Client: How can a small binder cover a helical surface where oily and aromatic side chains sit among lysines and glutamates? My target is a TrmB N-terminal domain-containing transcription regulator from Nitrosopumilus sp. b3.

The target sequence is: MKILSPKREASEMREEILKKLKTFGLGDYESRVYFTLQVNGKTKAGMLWKEAGVPQSKIYYLLDALEMKGLVEQTQRNPREVRAKSFLRFANEYLTEKKILLREIDESIKENKYLLKGFRRRRVFS

The starting minibinder is: SEEEEELEEAVEALEARLEELMEAERRARRRGGRRGRAELSQVSFRALVLVFKAFRVARSLRERKGPEAEELAERVYEVIAKLGKLVKQ

Co-folded model of the target and the binder:
């Protein structure tokens, strides 16, 4: 008996992919919407909330948020239709932001080590 | 048909890119240490980017009927499953 066919195993990987998307700053509902658009292509908002499994009342707010992040773009206004934009461009911008933050943290750590050594003999401030 | 040839080429490309990522994973694990872990993170990210293309190819194949499209779709689902494991890292 084959419990995990390739199709079923692929479907089970959805949750892992959603988890990974969230590490790039997407909320749970945002991740579901973005994933659905990446899998399905252009989709009308009226169908998207059902397919993504998000509340109907939140779909337009979620699409606005994703558009602000550069992950979604509108392809038609009435009825509203959208598609996913490149994750790679978004991820590169996110990485740049995180590199700046990490550099600031590293500098703070160095300053604290410098302050500790400064108590011994050396000038603390630099 | 030309469309079927394009889909088969897309599947083969996905399989080739998956193989490259799996080899990169093996190299990273052999290297170990901090650099090896960084290389594994790069593999995970590349797998994430590729899996979205794989899902779209799978949908195109599902929209087609027939044993050839079903066989190609099963190959793509297998790629997706393996990419998902690389993403999980």
């Amino acid at each position: 008996m084959k419990i995990l066919s390739p199709k079923r195993e692929a479907s089970e990987m959805r949750e892992e992919i959603l988890k990974k998307l969230k590490t790039f700053g997407l909320g749970d509902y945002e991740s579901r919407v973005y994933f659905t658009l990446q899998v399905n292509g252009k989709t009308k908002a009226g169908m998207l909330w059902k397919e993504a499994g998000v509340p109907q009342s939140k779909i337009y707010y979620l699409l606005d948020a994703l558009e602000m992040k550069g992950l979604v773009e509108q392809t038609q206004r009435n009825p509203r239709e959208v598609r996913a934009k490149s994750f790679l461009r978004f991820a590169n911008e996110y990485l740049t932001e995180k590199k700046i933050l990490l550099r600031e943290i590293d500098e703070s750590i160095k300053e604290n080590k410098y302050l500790l050594k400064g108590f011994r003999r050396r000038r603390v401030f630099s | 048909s030309e469309e079927e040839e394009e889909l088969e080429e897309a599947v083969e490309a996905l399989e080739a890119r998956l193989e490259e990522l799996m080899e990169a994973e093996r190299r990273a694990r052999r290297r170990g240490g901090r650099r090896g872990r960084a290389e594994l993170s790069q593999v995970s990210f590349r797998a994430l980017v590729l899996v979205f293309k794989a899902f779209r190819v799978a949908r195109s194949l599902r929209e087609r009927k027939g044993p050839e499209a079903e066989e190609l779709a099963e190959r793509v689902y297998e790629v997706i499953a393996k990419l998902g494991k690389l993403v999980k890292q």

Consultant: It has to bury nonpolar surface without stranding charges away from water. At the start, the binder's second helix lies against target I17, F35 and F87, while its third runs along the target from P6 to K20. All structures and mutation effects here are computed predictions, not measurements.

Client: What does F45Y do in the binder's second helix?

Consultant: F45 rests against target F24, F87, L88 and A91. Tyrosine scores about level with it and is not kept. The pose shifts, and Y45 touches target K20 and F24 and hydrogen-bonds to T23, perhaps an even trade.

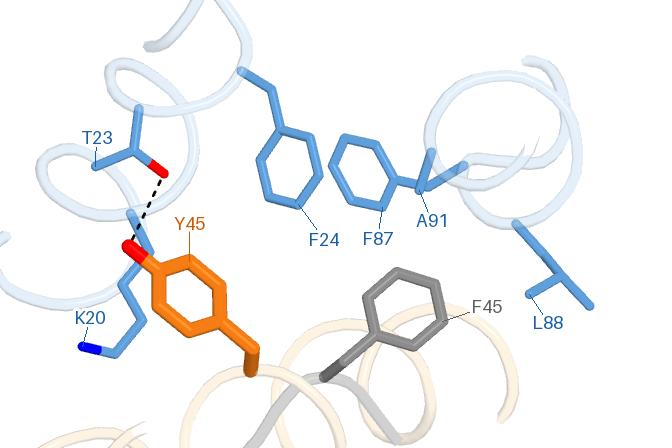
F45Y near target K20, T23, F24 and F87, with the old side chain gray, the new one orange and target residues blue. These views use one predicted model apiece and draw its polar contacts as dashes; the text goes by what most predictions agree on, which may be fewer bonds.

Client: And G66S?

Consultant: G66 sits in a binder loop with no lasting target contact. The modelled interaction is essentially unchanged, so glycine stays. Serine does not engage the target either.

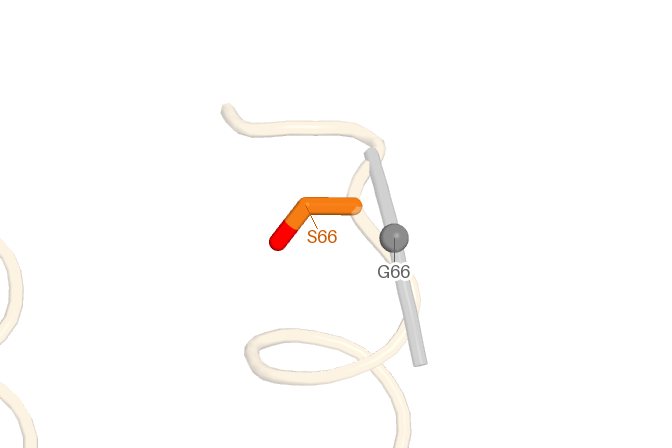
G66S, with the old binder laid onto the new pose and no target residue close enough to draw.

Client: What about V51Q?

Consultant: V51, in the second helix, leans on target I17. The mutant scores far below the starting design. It has no reliable pose, so I can only infer that a longer, polar side chain fits poorly against isoleucine.

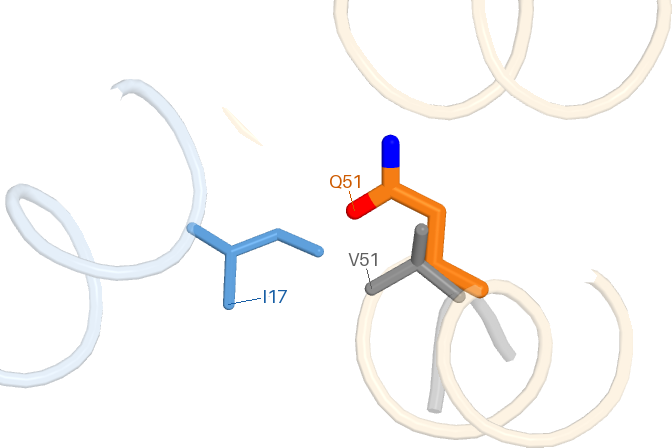
V51Q beside target I17.

Client: How does F55I fare?

Consultant: A turn further along, F55 meets target I17, F35 and V39. The mutation is predicted to be harmless, though it is not adopted. In a shifted pose, I55 retains only V39, and the contacts do not explain why that costs so little.

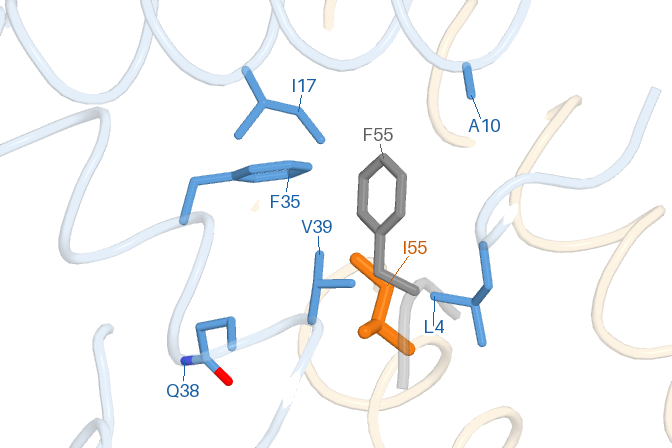
F55I with target I17, F35, Q38 and V39.

Client: What happens with R59Y?

Consultant: R59, also on the second helix, lies against target N40. The modelled interaction gets weaker. Tyrosine still reaches N40, but the third helix loses contacts with target K7, E9 and A10, so the ring may disturb how that helix sits.

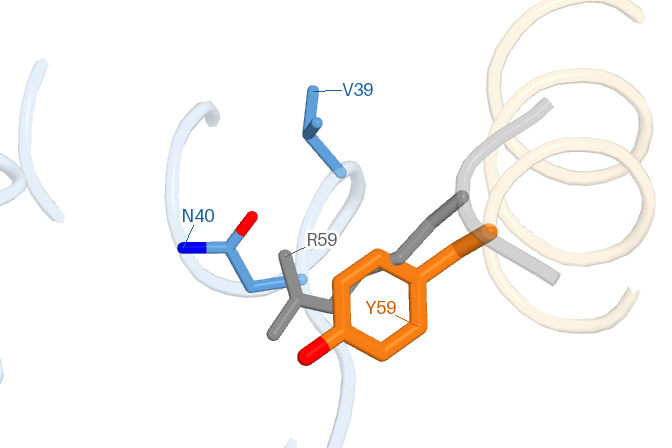
R59Y beside target V39 and N40.

Client: And K85Y with V87W?

Consultant: On the third helix, K85 forms a salt bridge with target E9, and V87 touches target K20. Together the mutations are expected to hurt. W87 spreads across target M13, E16, I17 and K20, while Y85 has no steady partner. The lost bridge or the added bulk could be responsible.

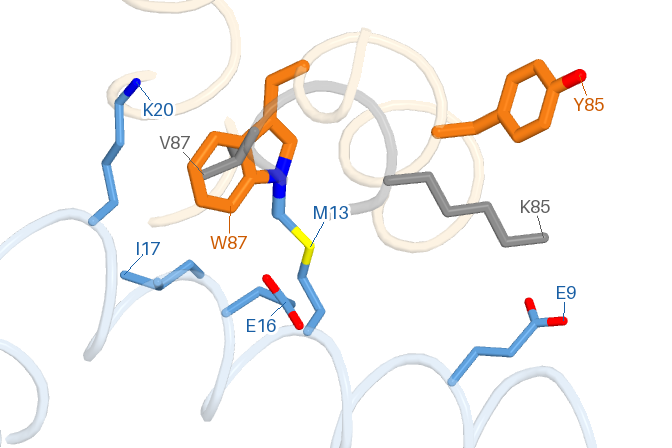
K85Y and V87W with target E9, M13, E16, I17 and K20.

Client: What does S41E do?

Consultant: S41, on the second helix, has no consistent target contact. The mutant scores above the start and becomes the best design so far. E41 forms a salt bridge with target K20, probably because glutamate supplies the reach and negative charge that serine lacks.

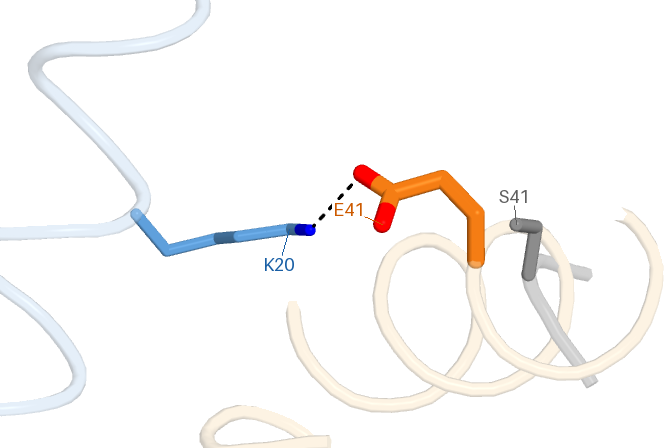
S41E beside target K20.

Client: With E41 carried forward, what about R59Q and K85W?

Consultant: Here R59 hydrogen-bonds to the backbone of target Q38 and touches V39, N40 and G41, while K85 only grazes target M13. This variant is expected to be a much weaker binder. Q59 merely brushes V39 and N40, and W85 still only grazes M13. Losing the arginine's contacts is a plausible cause, but this round cannot separate the mutations.

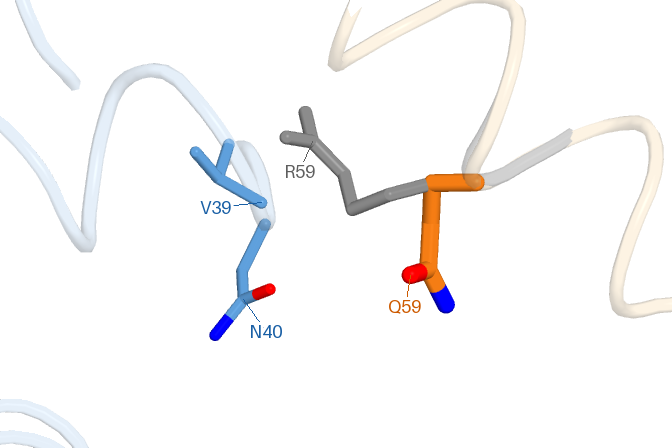
R59Q near target V39 and N40, with the old binder laid onto the new pose.

Client: How about I80L with K88E?

Consultant: These third-helix residues touch target A10 and E16, respectively. The pair is predicted to be harmful. L80 just skims target M13, E88 has no stable contact, and in the shifted pose binder E41, S44 and L48 all lose target K20. Repulsion between E88 and target E16 may contribute, as may leucine's different shape.

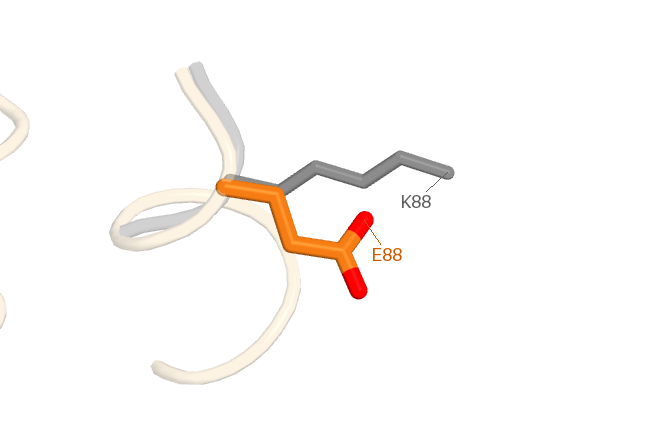
K88E, with the old binder laid onto the new pose and no target residue within drawing range.

Client: And F55D?

Consultant: F55 now sits against target F35, Q38 and V39. The modelled interaction gets far weaker, and no dependable pose emerges. Since isoleucine is tolerated in the starting design, the position seems to need nonpolar character more than a ring. Aspartate is costly to strip of water.

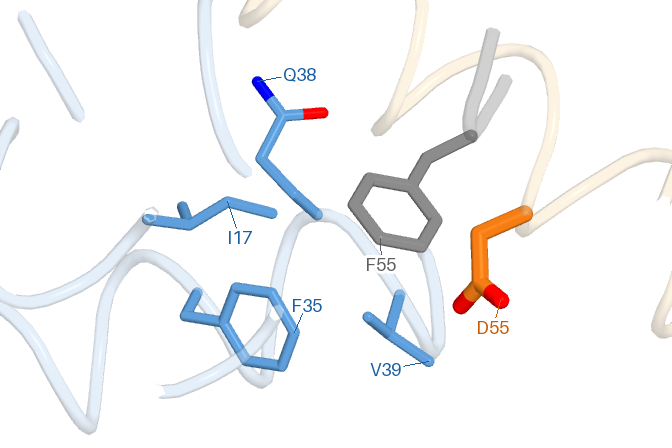
F55D with target I17, F35, Q38 and V39.

Client: What comes of A81Y?

Consultant: A81 is only just within reach of target E9, A10 and M13. Tyrosine is expected to neither help nor hurt, and is left behind. It settles against E9 and M13, so extra contact alone need not bring a gain.

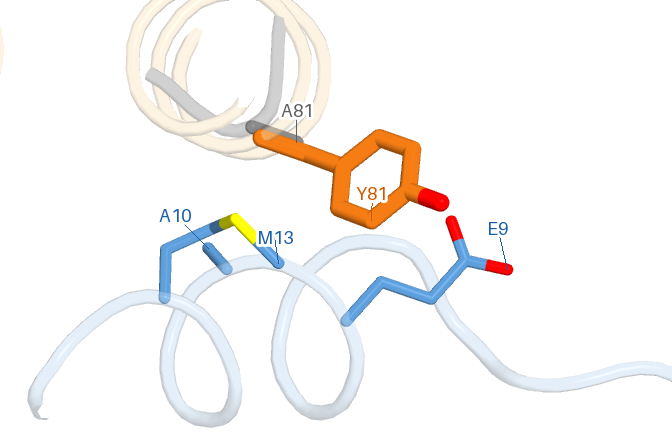
A81Y beside target E9, A10 and M13.

Client: What if F52M and F55I come together?

Consultant: F52 nestles among target I17, L21, Y34, Q38 and F87, with F55 alongside on F35, Q38 and V39. The pair scores far below the best design so far. M52 reaches only F35 and Q38, and I55 only V39. The earlier tolerance of F55I casts suspicion on F52M, but that round uses a different background, and losing both rings may be what matters.

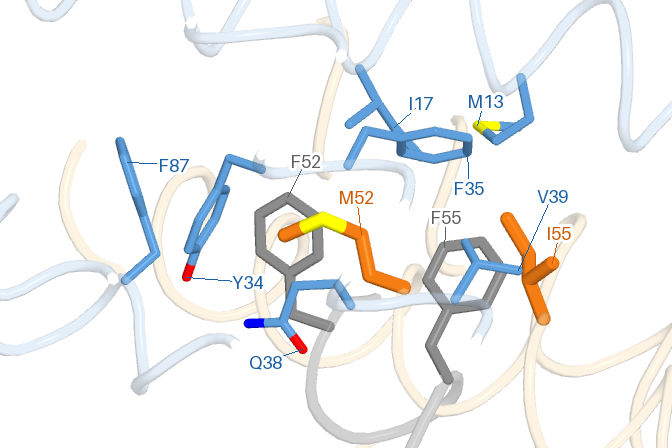
F52M and F55I among target I17, Y34, F35, Q38, V39 and F87.

Client: What about K85A alone?

Consultant: K85 makes only glancing contact with target M13. Trimming it is predicted to be harmless, but the mutation is not retained. Alanine has no steady contact. The lysine seems dispensable here, so its removal probably does not explain the R59Q and K85W result.

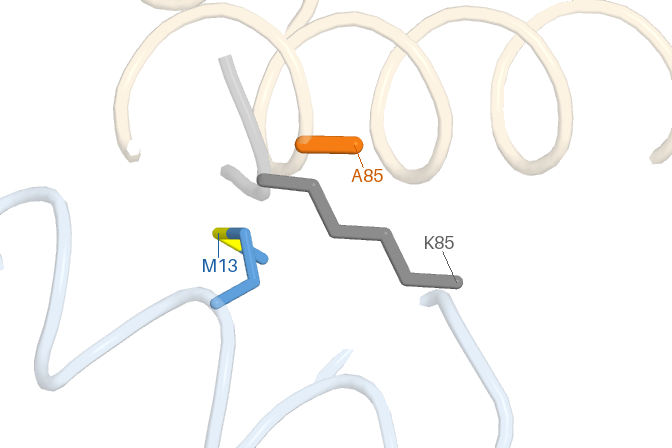
K85A near target M13.

Client: And F45K with R56Q?

Consultant: F45 touches target F24 and A91, while R56, on the same helix, brushes target Q38. The modelled interaction weakens. K45 hydrogen-bonds to target N92, and Q56 bonds to the Q38 backbone and touches V39, but the bridge from binder E41 to target K20 disappears. A charge in a nonpolar spot may be the trouble, although R56Q cannot be cleared.

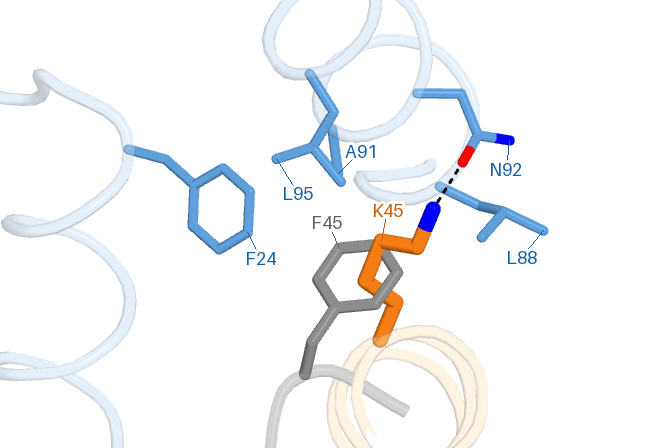
F45K with target F24, A91 and N92.

Client: How does F45V compare?

Consultant: Again the ring starts against target F24 and A91. Valine is expected to help, and joins E41 in the best design so far. It keeps those partners while the pose shifts: binder E41 gains target L95, F52 gains target F35, and R56 bonds to the backbone of target Q38, though some other contacts lapse. A smaller side chain that stays nonpolar may let the helix seat better.

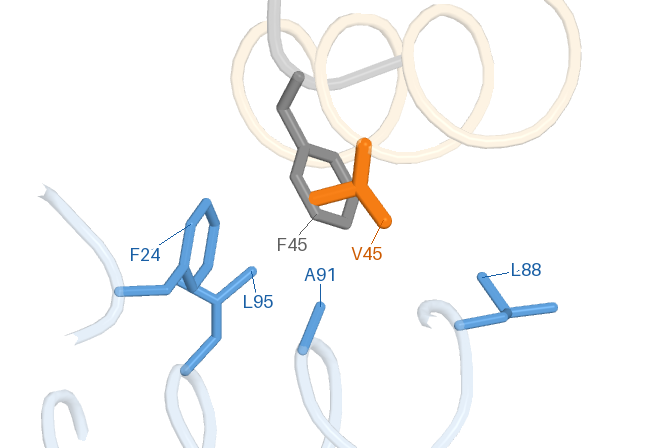
F45V with target F24, L88, A91 and L95.

Client: What do Y77D and A81V do on that background?

Consultant: Y77, on the third helix, has no steady contact here, and A81 scarcely reaches target M13. The modelled interaction gets stronger, and both are kept. D77 lies against target P6, K7 and A10, and V81 against E9 and A10. Binder I80 gains target A10, while V45 loses target F24. Aspartate may suit the nearby positive K7, and valine may fill a gap, but neither can be credited alone.

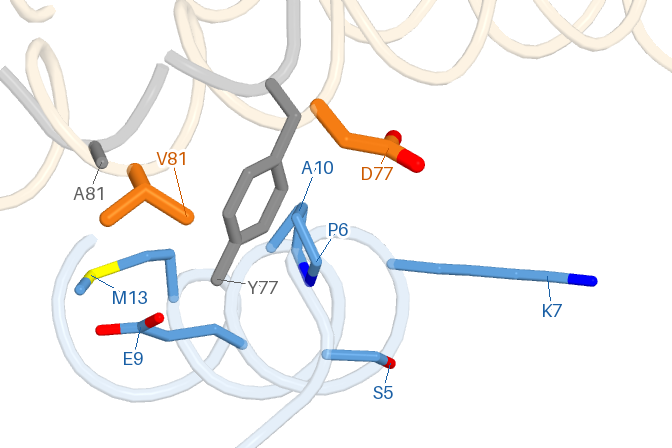
Y77D and A81V with target P6, K7, E9 and A10.

Client: Which design comes out best overall?

Consultant: The one carrying S41E, F45V, Y77D and A81V. It scores far above the start, with a confidently predicted interface.

Its sequence is: SEEEEELEEAVEALEARLEELMEAERRARRRGGRRGRAELEQVSVRALVLVFKAFRVARSLRERKGPEAEELAERVDEVIVKLGKLVKQ

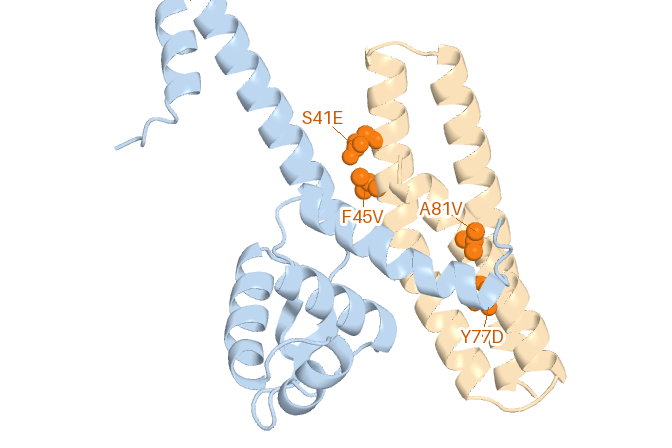
The whole final complex, with the target pale blue, the binder pale orange and the side chains changed from the start as orange spheres.

Client: So what does this target want from a binder?

Consultant: The predictions favor a nonpolar face on the second helix, with L48, V49, V51, F52 and F55 covering target I17, L21, Y34, F35, V39, F87 and L88. Binder position 45 does best with a small hydrophobic residue, 52 is safest left aromatic, and 55 appears to need a nonpolar side chain.

Around that core, they favor E41 and S44 pairing with target K20, and arginines at 56 and 59 beside target Q38 to N40. On the third helix, they favor D77 and V81 together against the target's P6 to A10 stretch.

They argue against glutamine at 51, aspartate at 55 and tyrosine at 59. Methionine at 52, lysine at 45, glutamine at 59, tryptophan at 87 and glutamate at 88 also deserve caution, though that evidence comes only from paired mutations.